# Designing a nanobody against a bacterial CHRD domain

A lysine stands out from a loop of the target, the only fully charged side chain in a site otherwise made of histidines, small polar residues and hydrophobic patches. The target is a CHRD domain-containing protein from Pseudomonadota, and the sequence may cover just one of its domains. The binder is a 124-residue nanobody. All structures and binding outcomes here are computed estimates, and none has been measured.

Target sequence: MPPVQTLAVGSGTIDVAADGTVSGSVKTTGVDGMAAHIHHGAAGANGPVIIPLTKGDAGTWSVPAGAKLTPEQMKAYQAGELYVNVHSAANKGGEVRAQLKP

Starting nanobody: QVQLVESGGSLVQPGGSLRLSCAASGRTFLIYDVGWFRQAPGKEREFVAAIYWIFDDTNYADSAKGRFTLSRDNTKNTVYLQMNSLKPDDTAVYYCAAGSLSDDLSRPEEYYYWGQGTQVTVSS

In silico complex, binder last:
């Protein structure tokens, strides 16, 4: 279980449609984010990037247009095995992380 | 899917030099760090050197510091390991690996794509 030891907070909504289309954004405060992604990994585990998020203003990270899960990734989503993670220079493995809830 | 192919391994004399290459293909936009590991017969795979792709920040094992240098060519999606002042203890199969941003680049479990390896032999 990879701990994130920070007072940073995040908010936002990532939506997964029945056809696998992904949309939405997250916003963080107290984080100097360098990259953000949706990853495949169960709670407490790390996993590979599946969708890189696009950096916006003021700590906002958005799902790029056209993002879509494969059938295998949809199964992972339904099992609670996808997570969003915001990476910083201080916490290169991630500073703010949340599992996506189906 | 990401594929990694190592090349450049050969037989060299102690004190010699080699340059290893790791070429990435496929969905390379999924790569955020690249590491080199090695495994000698009867030993566990050990960390050699790694680079964070987006931070241009390199890490070296103590055994590699001062002798080995990582570099990259983004136009070819290739990472190079320049190995100088080679010693018999450097004899091993060298593996390239790619990961998704980790706090500790020395941990092989944080790498999700691995090459097949290239043999380096340092012998007089």
């Amino acid at each position: 279980m990879p701990p994130v030891q920070t007072l940073a907070v995040g908010s936002g909504t990532i939506d997964v449609a029945a056809d696998g289309t992904v949309s939405g954004s997250v916003k963080t405060t107290g984080v100097d984010g360098m990259a953000a992604h949706i990853h495949h990994g169960a709670a407490g585990a790390n996993g590979p990037v599946i969708i890189p998020l696009t950096k916006g203003d003021a700590g906002t990270w958005s799902v790029p247009a056209g993002a879509k899960l494969t059938p295998e990734q949809m199964k992972a989503y339904q099992a609670g095995e996808l997570y969003v993670n915001v990476h910083s220079a201080a916490n290169k493995g991630g500073e703010v992380r949340a599992q996506l809830k189906p | 899917q990401v594929q990694l192919v190592e090349s450049g391994g050969s037989l060299v004399q102690p004190g010699g030099s080699l340059r290893l290459s790791c070429a990435a293909s496929g969905r390379t936009f999924l790569i955020y760090d690249v590491g080199w590991f090695r495994q000698a017969p009867g030993k566990e795979r050990e960390f050699v050197a790694a680079i964070y792709w987006i931070f241009d920040d390199t890490n070296y094992a103590d055994s590699a510091k001062g002798r080995f240098t990582l570099s990259r060519d983004n136009t070819k999606n290739t990472v190079y390991l320049q190995m100088n002042s080679l010693k018999p203890d450097d004899t091993a199969v060298y593996y390239c690996a790619a990961g998704s941003l980790s706090d500790d680049l020395s941990r092989p479990e944080e790498y999700y794509y691995w090459g097949q390896g290239t043999q380096v032999t340092v012998s007089s």

Numbering runs sequentially along each chain and follows no antibody scheme, so the lysine is the target's K92. Every substitution is in the nanobody. Each variant is made from, and compared with, the best design so far, called the reference.

## The binder loops around the histidines and lysine

What happens when CDR3 takes S100→H and L101→E together?

The pair is predicted to be very damaging, and the starting design remains the reference. There, S100 lies against the target's P48 and V49 and hydrogen-bonds to the V49 backbone, while L101 rests on the target's H87. The variant cannot be placed on the target reliably. Added bulk and added charge are both plausible causes.

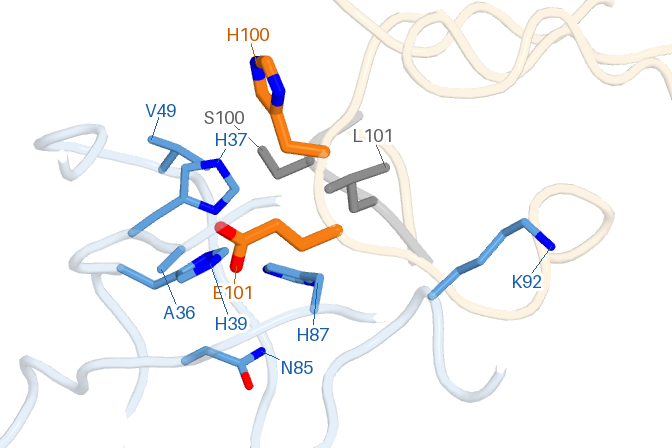
S100→H and L101→E, laid onto the earlier design's pose near the target's H37, H39, V49 and H87, with old side chains gray, new ones orange and target residues blue. Each close-up shows one of several predicted models, with close polar atoms joined by dashes; some don't hold up in repeat predictions, and the text doesn't count them.

How does Y52→R in CDR2 fare?

It is predicted to improve binding, and this variant becomes the reference. The tyrosine lies against the target's K92, and the arginine keeps that contact despite bringing two positive charges close together. Its long stem may suit the hydrocarbon part of the lysine, but the contacts do not explain the gain.

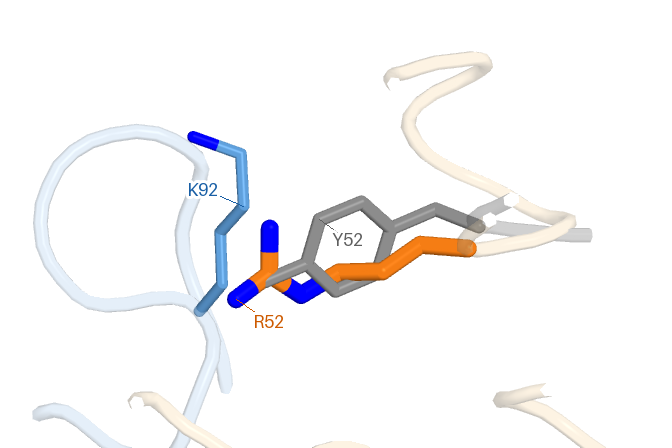
Y52→R beside the target's K92.

What about D33→M in CDR1 with W53→L in CDR2?

The calculation favors the pair, and both are carried forward. Neither position makes a lasting contact with the target, before or after. Elsewhere, the binder's S100 loses its close contact with the target's P48 and V49, including the hydrogen bond. The benefit may come indirectly, through the shape of the binder's loops, and cannot be assigned to either substitution.

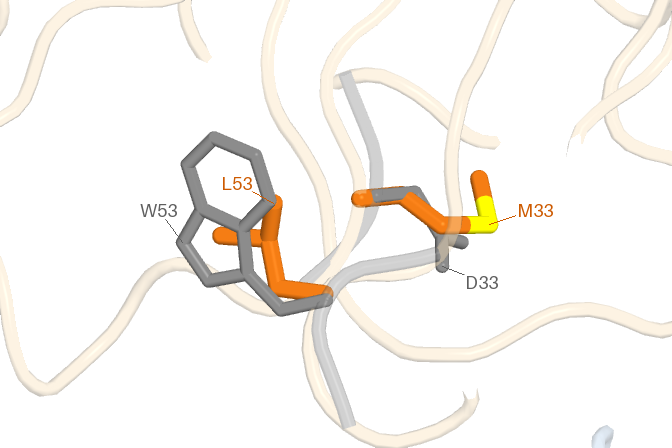
D33→M and W53→L, with no target residue near enough to be drawn.

## CDR2 and CDR3 on either side of the target's H87

Where does combining F55→Q with S100→H lead?

This variant underperforms badly in silico and is set aside. In the reference, F55 in CDR2 nestles among the target's M34, S88, A89 and K92, while S100 only grazes the target's H39, G47 and V49. No dependable model of the new complex emerges. Glutamine gives up a broad nonpolar ring and histidine may crowd its neighbors, so either could be responsible.

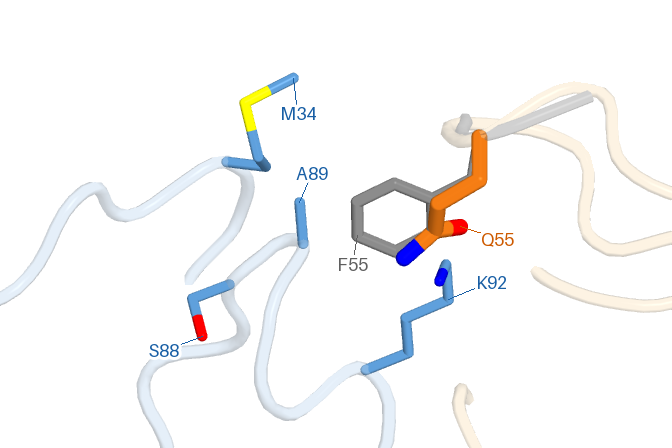
F55→Q, laid onto the earlier design's pose among the target's M34, S88, A89 and K92.

What does L101→E do by itself?

Alone, it is predicted to impair binding severely, so leucine stays. The leucine sits firmly against the target's H87, whereas glutamate only brushes H37, H87, K92 and G93. No salt bridge to the lysine appears. This spot seems to suit a nonpolar side chain better than a carboxylate, which is costly to strip of water.

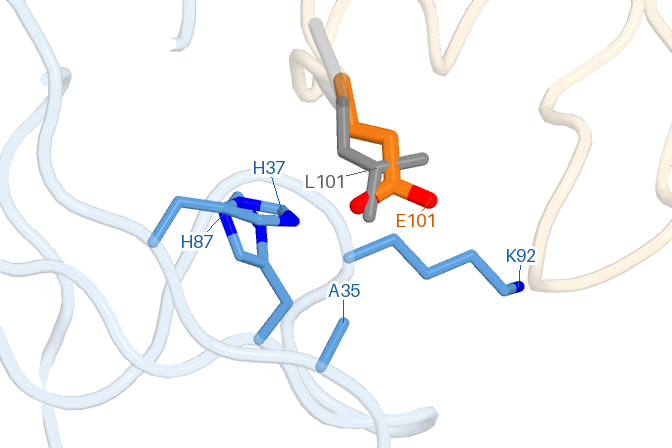
L101→E near the target's A35, H37, H87 and K92.

And L30→Y together with L101→D?

The calculation strongly disfavors them, and neither is kept. The reference's L30, in CDR1, covers the target's hydrophobic V49 and I50, and its L101 meets the target's H87. The variant's position on the target is uncertain. An acid at 101 is a reasonable suspect given the glutamate result, which leaves the effect of tyrosine at 30 unknown.

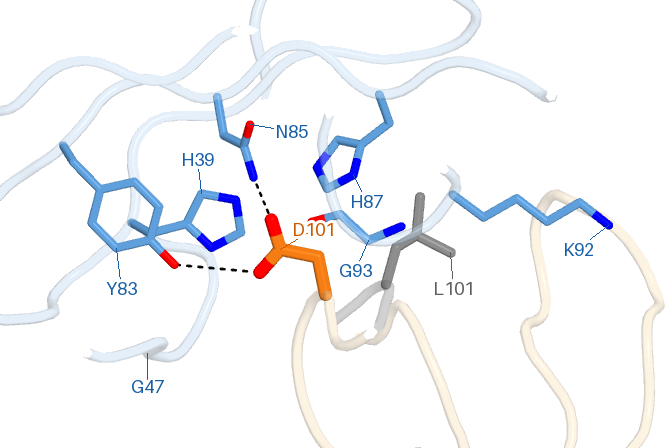
L101→D with the target's H39, N85, H87 and K92 among its surroundings.

What is the effect of adding a hydroxyl through F55→Y?

The predicted effect is a large loss, and phenylalanine is retained. Tyrosine keeps the contacts with the target's M34, S88, A89 and K92 and even adds a hydrogen bond to the S88 backbone, so the contacts alone do not account for the result. Perhaps this patch prefers a wholly nonpolar ring, and the new bond fails to repay the cost of accommodating the hydroxyl.

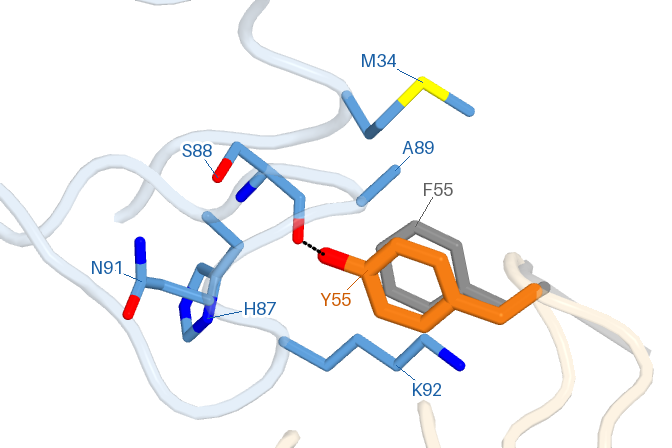
F55→Y among the target's M34, S88, A89 and K92.

How does the neighboring position respond to I54→V?

The substitution is predicted to be tolerated, with about the same outcome as the reference, which stays in place. Isoleucine only skims the target's M34 and A35. The smaller valine settles against both, and the binder's F55 gains contact with the target's H87. Closer contact here brings no clear computed benefit.

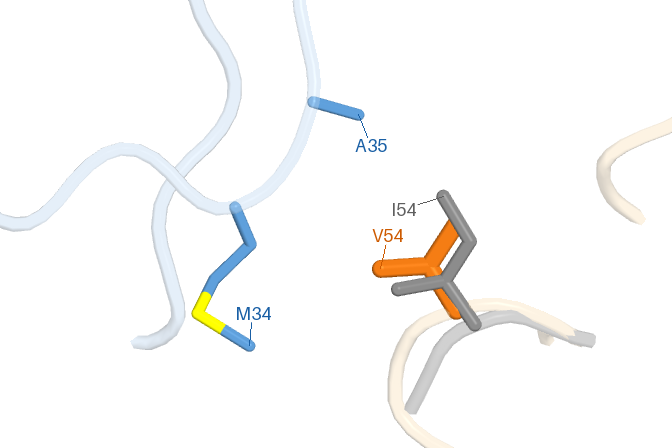
I54→V next to the target's M34 and A35.

## The flanking loops of the target

What follows from Y32→S in CDR1 and Y112→H in CDR3?

A steep drop in predicted binding follows, and both tyrosines stay. The reference's Y32 hydrogen-bonds to the target's H37 and lies against H37 and V49, while serine scarcely reaches H37. Its Y112 covers the target's G47 and P48 and hydrogen-bonds to the G47 backbone. Histidine keeps the ring contact but not the bond. Both shorter side chains give something up, so the loss may be shared.

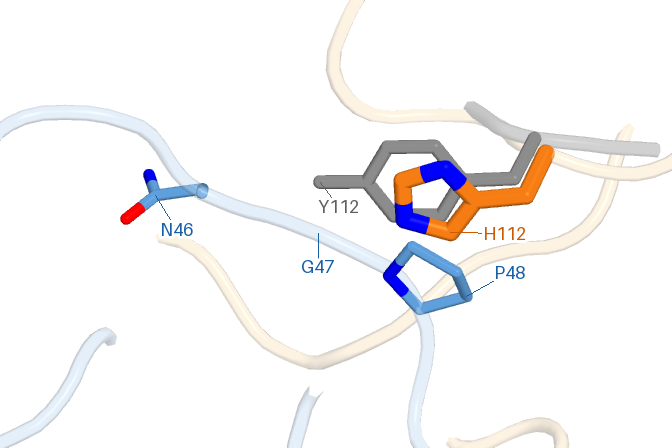
Y112→H beside the target's N46, G47 and P48.

How do L30→N and Y112→K compare with the reference?

They fall far behind it in silico and are dropped. The modelled complex is too uncertain for new contacts to be read. Asparagine puts a polar amide where leucine covers the target's V49 and I50, and lysine puts a flexible, charged chain where a flat ring lies on the target's G47 and P48. Either change could plausibly weaken the nonpolar contact along this stretch.

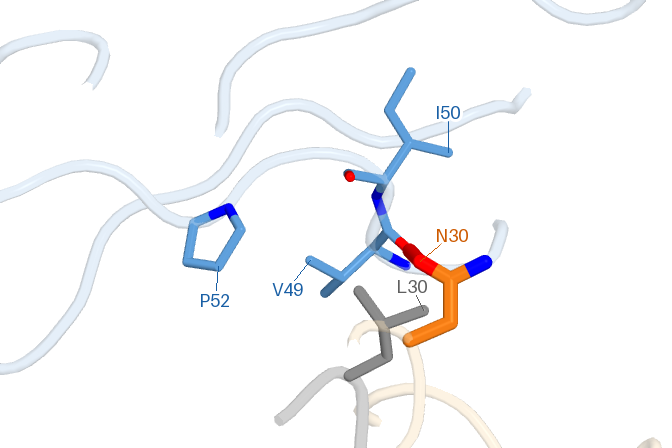
L30→N near the target's V49, I50 and P52.

What comes of R52→T with S102→F?

The combination is predicted to be highly damaging, leaving the reference as it is. Threonine makes only glancing contact with the target's K92, where arginine lies against it. Phenylalanine at 102 is much larger than serine, yet stays just as loosely in touch with the target's K92 and G93, and grazes N46. The binder's L101 and D103 gain contact with K92, evidently without compensating. Lost reach at 52 or awkward bulk at 102 could be the cause.

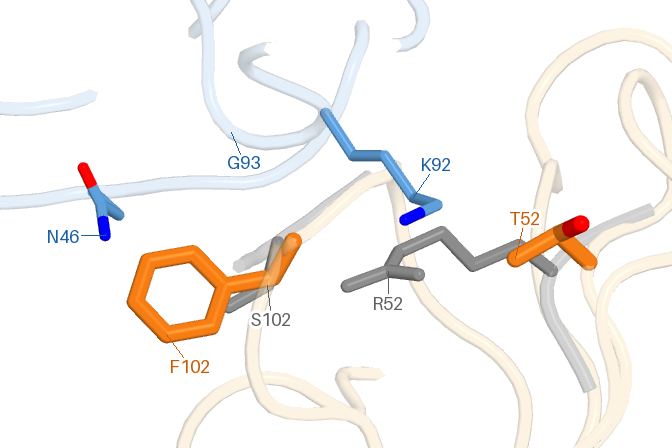
R52→T and S102→F around the target's N46, K92 and G93.

What does the calculation make of F29→D and S100→A?

It favors them, and this variant becomes the reference. Aspartate at 29, in CDR1, largely gives up the phenylalanine's contact with the target's P52, which the binder's L30 now takes on. Alanine at 100 skims the target's H39, G47 and V49 just as serine does. The binder's D57 also loses its salt bridge to the target's K92, though it still touches that residue. A subtle resettling of the loops may help, but neither substitution can be credited alone.

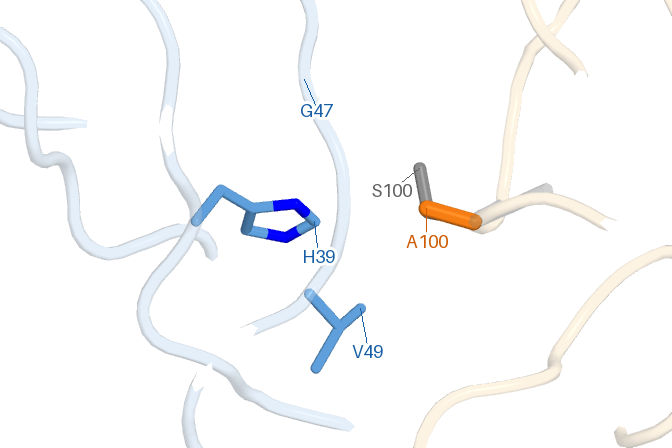
S100→A near the target's H39, G47 and V49.

What if A100→S restores the serine while Y112→H replaces the tyrosine?

The variant is strongly disfavored by the calculation and is not adopted. Serine makes the same faint contacts as alanine and also brushes the target's H87. Histidine again lies on the target's G47 and P48 without the hydrogen bond to the G47 backbone. That missing bond is common to both variants with histidine at 112, which suggests it matters, although the substitution is never tested alone.

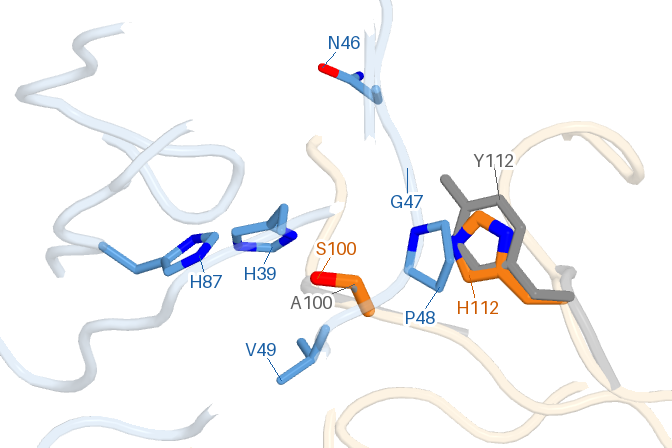
A100→S and Y112→H near the target's H39, G47, P48, V49 and H87.

## The center of CDR3 and its neighbors

How does the charged pair L101→D and S102→K perform?

It underperforms by a wide margin in silico, and the reference holds. Lysine at 102 does more than serine, contacting the target's N46 and hydrogen-bonding to both N46 and the G93 backbone. The binder's D57 also regains its salt bridge to the target's K92. Aspartate at 101, however, only grazes the target's H87, K92 and G93. The new polar bonds apparently cannot make up for losing the leucine's contact with H87.

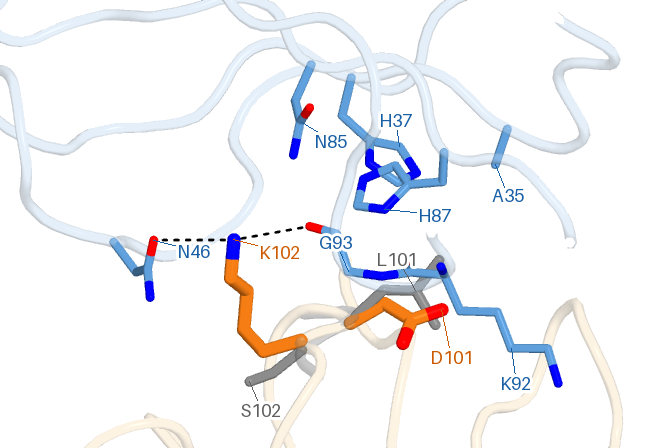
L101→D and S102→K near the target's N46, H87, K92 and G93.

What does S102→A do on its own?

Predicted binding is essentially unchanged, so the reference keeps its serine. Both side chains sit at the fringe of the target's K92 and G93. The serine hydroxyl seems to contribute little.

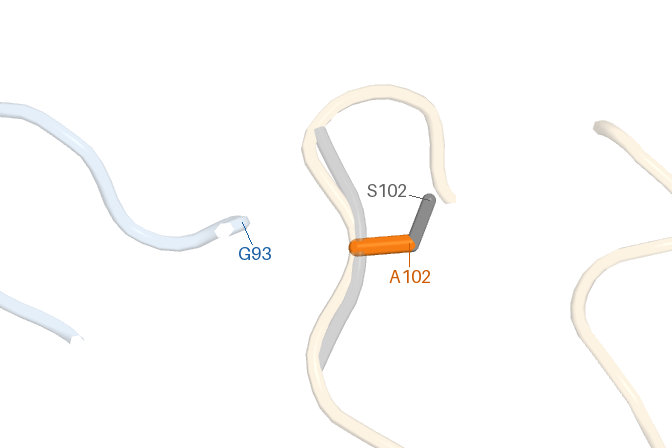
S102→A beside the target's G93.

What happens with L101→W and Y112→M?

Together they are predicted to impair binding greatly, and both are discarded. The calculation finds no trustworthy arrangement of the complex. Tryptophan is largely nonpolar but may be too big for the leucine's place against the target's H87. Methionine offers neither the ring nor the hydroxyl that tyrosine presents to the target's G47 and P48. Their effects cannot be separated.

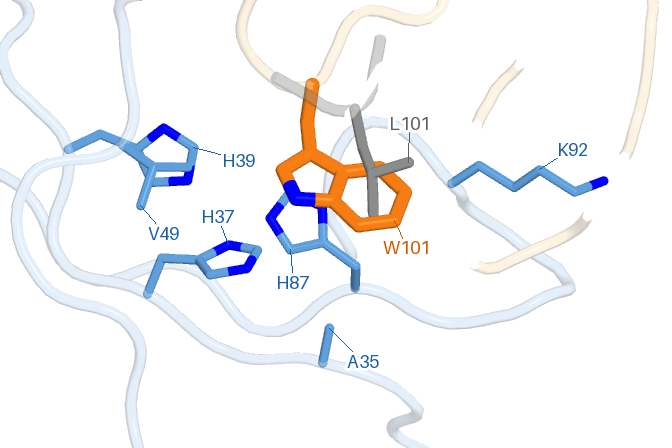
L101→W among the target's H37, H39, V49, H87 and K92.

How do F55→L and D57→W fare in CDR2?

The calculation rates them far below the reference, and neither goes forward. No reliable binding geometry is found. Leucine may cover the target's M34, S88, A89 and K92 less fully than phenylalanine, and tryptophan puts a large ring where a small acid touches K92. The pair cannot show whether leucine alone would serve.

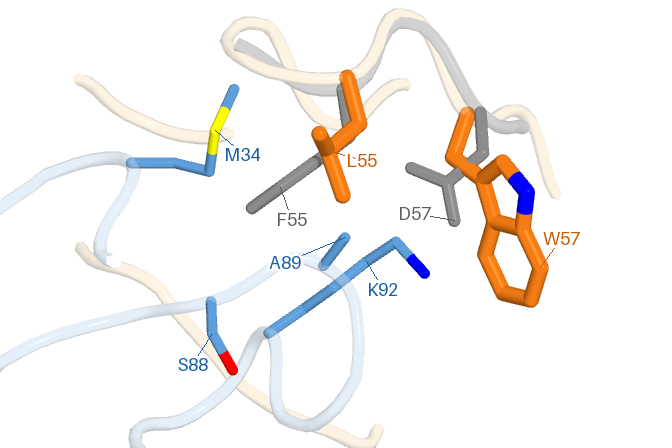
F55→L and D57→W, laid onto the earlier design's pose by the target's M34, S88, A89 and K92.

What is the result of D29→S with L101→D?

The predicted damage is large, and the reference is unchanged. Serine at 29 makes the same slight contact with the target's P52 as aspartate does. At 101, aspartate again trades the leucine's firm contact with the target's H87 for passing contacts with H87, K92 and G93. That makes position 101 the likelier cause, in line with the other acids tried there.

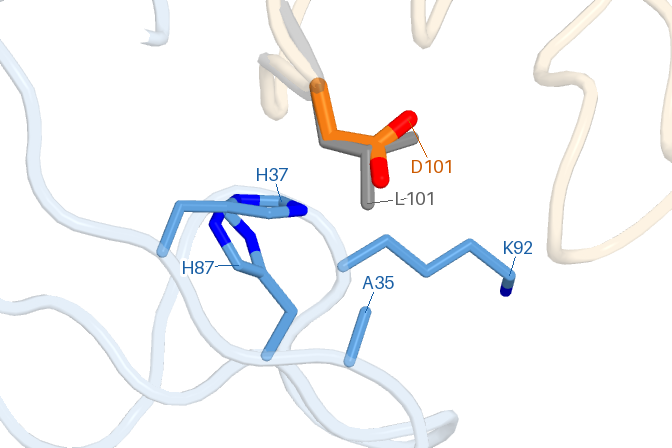
L101→D near the target's A35, H37, H87 and K92.

## What this target wants from a binder

The best design overall carries F29→D, D33→M, Y52→R, W53→L and S100→A. It far outperforms the start in silico, and its interface is modelled with confidence.

Final nanobody: QVQLVESGGSLVQPGGSLRLSCAASGRTDLIYMVGWFRQAPGKEREFVAAIRLIFDDTNYADSAKGRFTLSRDNTKNTVYLQMNSLKPDDTAVYYCAAGALSDDLSRPEEYYYWGQGTQVTVSS

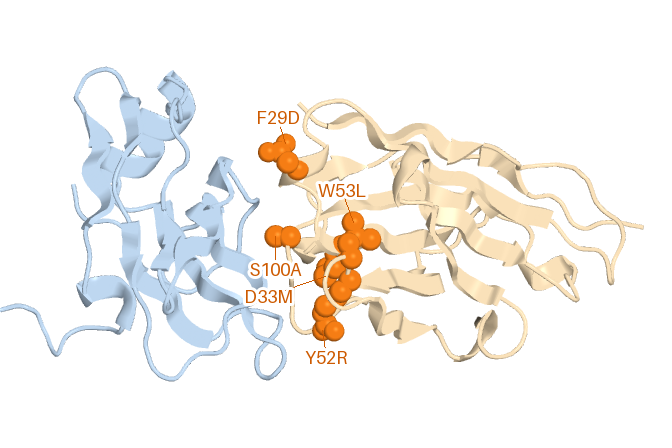
The whole final complex, with the target pale blue, the binder pale orange and the side chains that differ from the start as orange spheres.

The predictions favor a medium-sized nonpolar side chain, the binder's L101, against the target's H87, and a plain aromatic ring, the binder's F55, among the target's M34, S88, A89 and K92. Single substitutions support both. They also favor arginine over tyrosine at binder position 52, beside the target's K92, despite the like charges.

Evidence from paired substitutions points to keeping the binder's L30 over the target's V49, I50 and P52, and the tyrosines at 32 and 112, which combine ring contact with hydrogen bonds to the target's H37 and G47 backbone, respectively. The binder's D103 and E110 hydrogen-bond to the target's G93 backbone and N46, but are never varied. Small side chains appear to suit binder positions 100 and 102, and position 54 accepts isoleucine or valine.

The predictions argue against an acid at 101 and a ring hydroxyl at 55, and less directly against histidine at 100 or giving up either tyrosine. On this surface they favor preserving nonpolar fit, even when a substitution offers extra hydrogen bonds.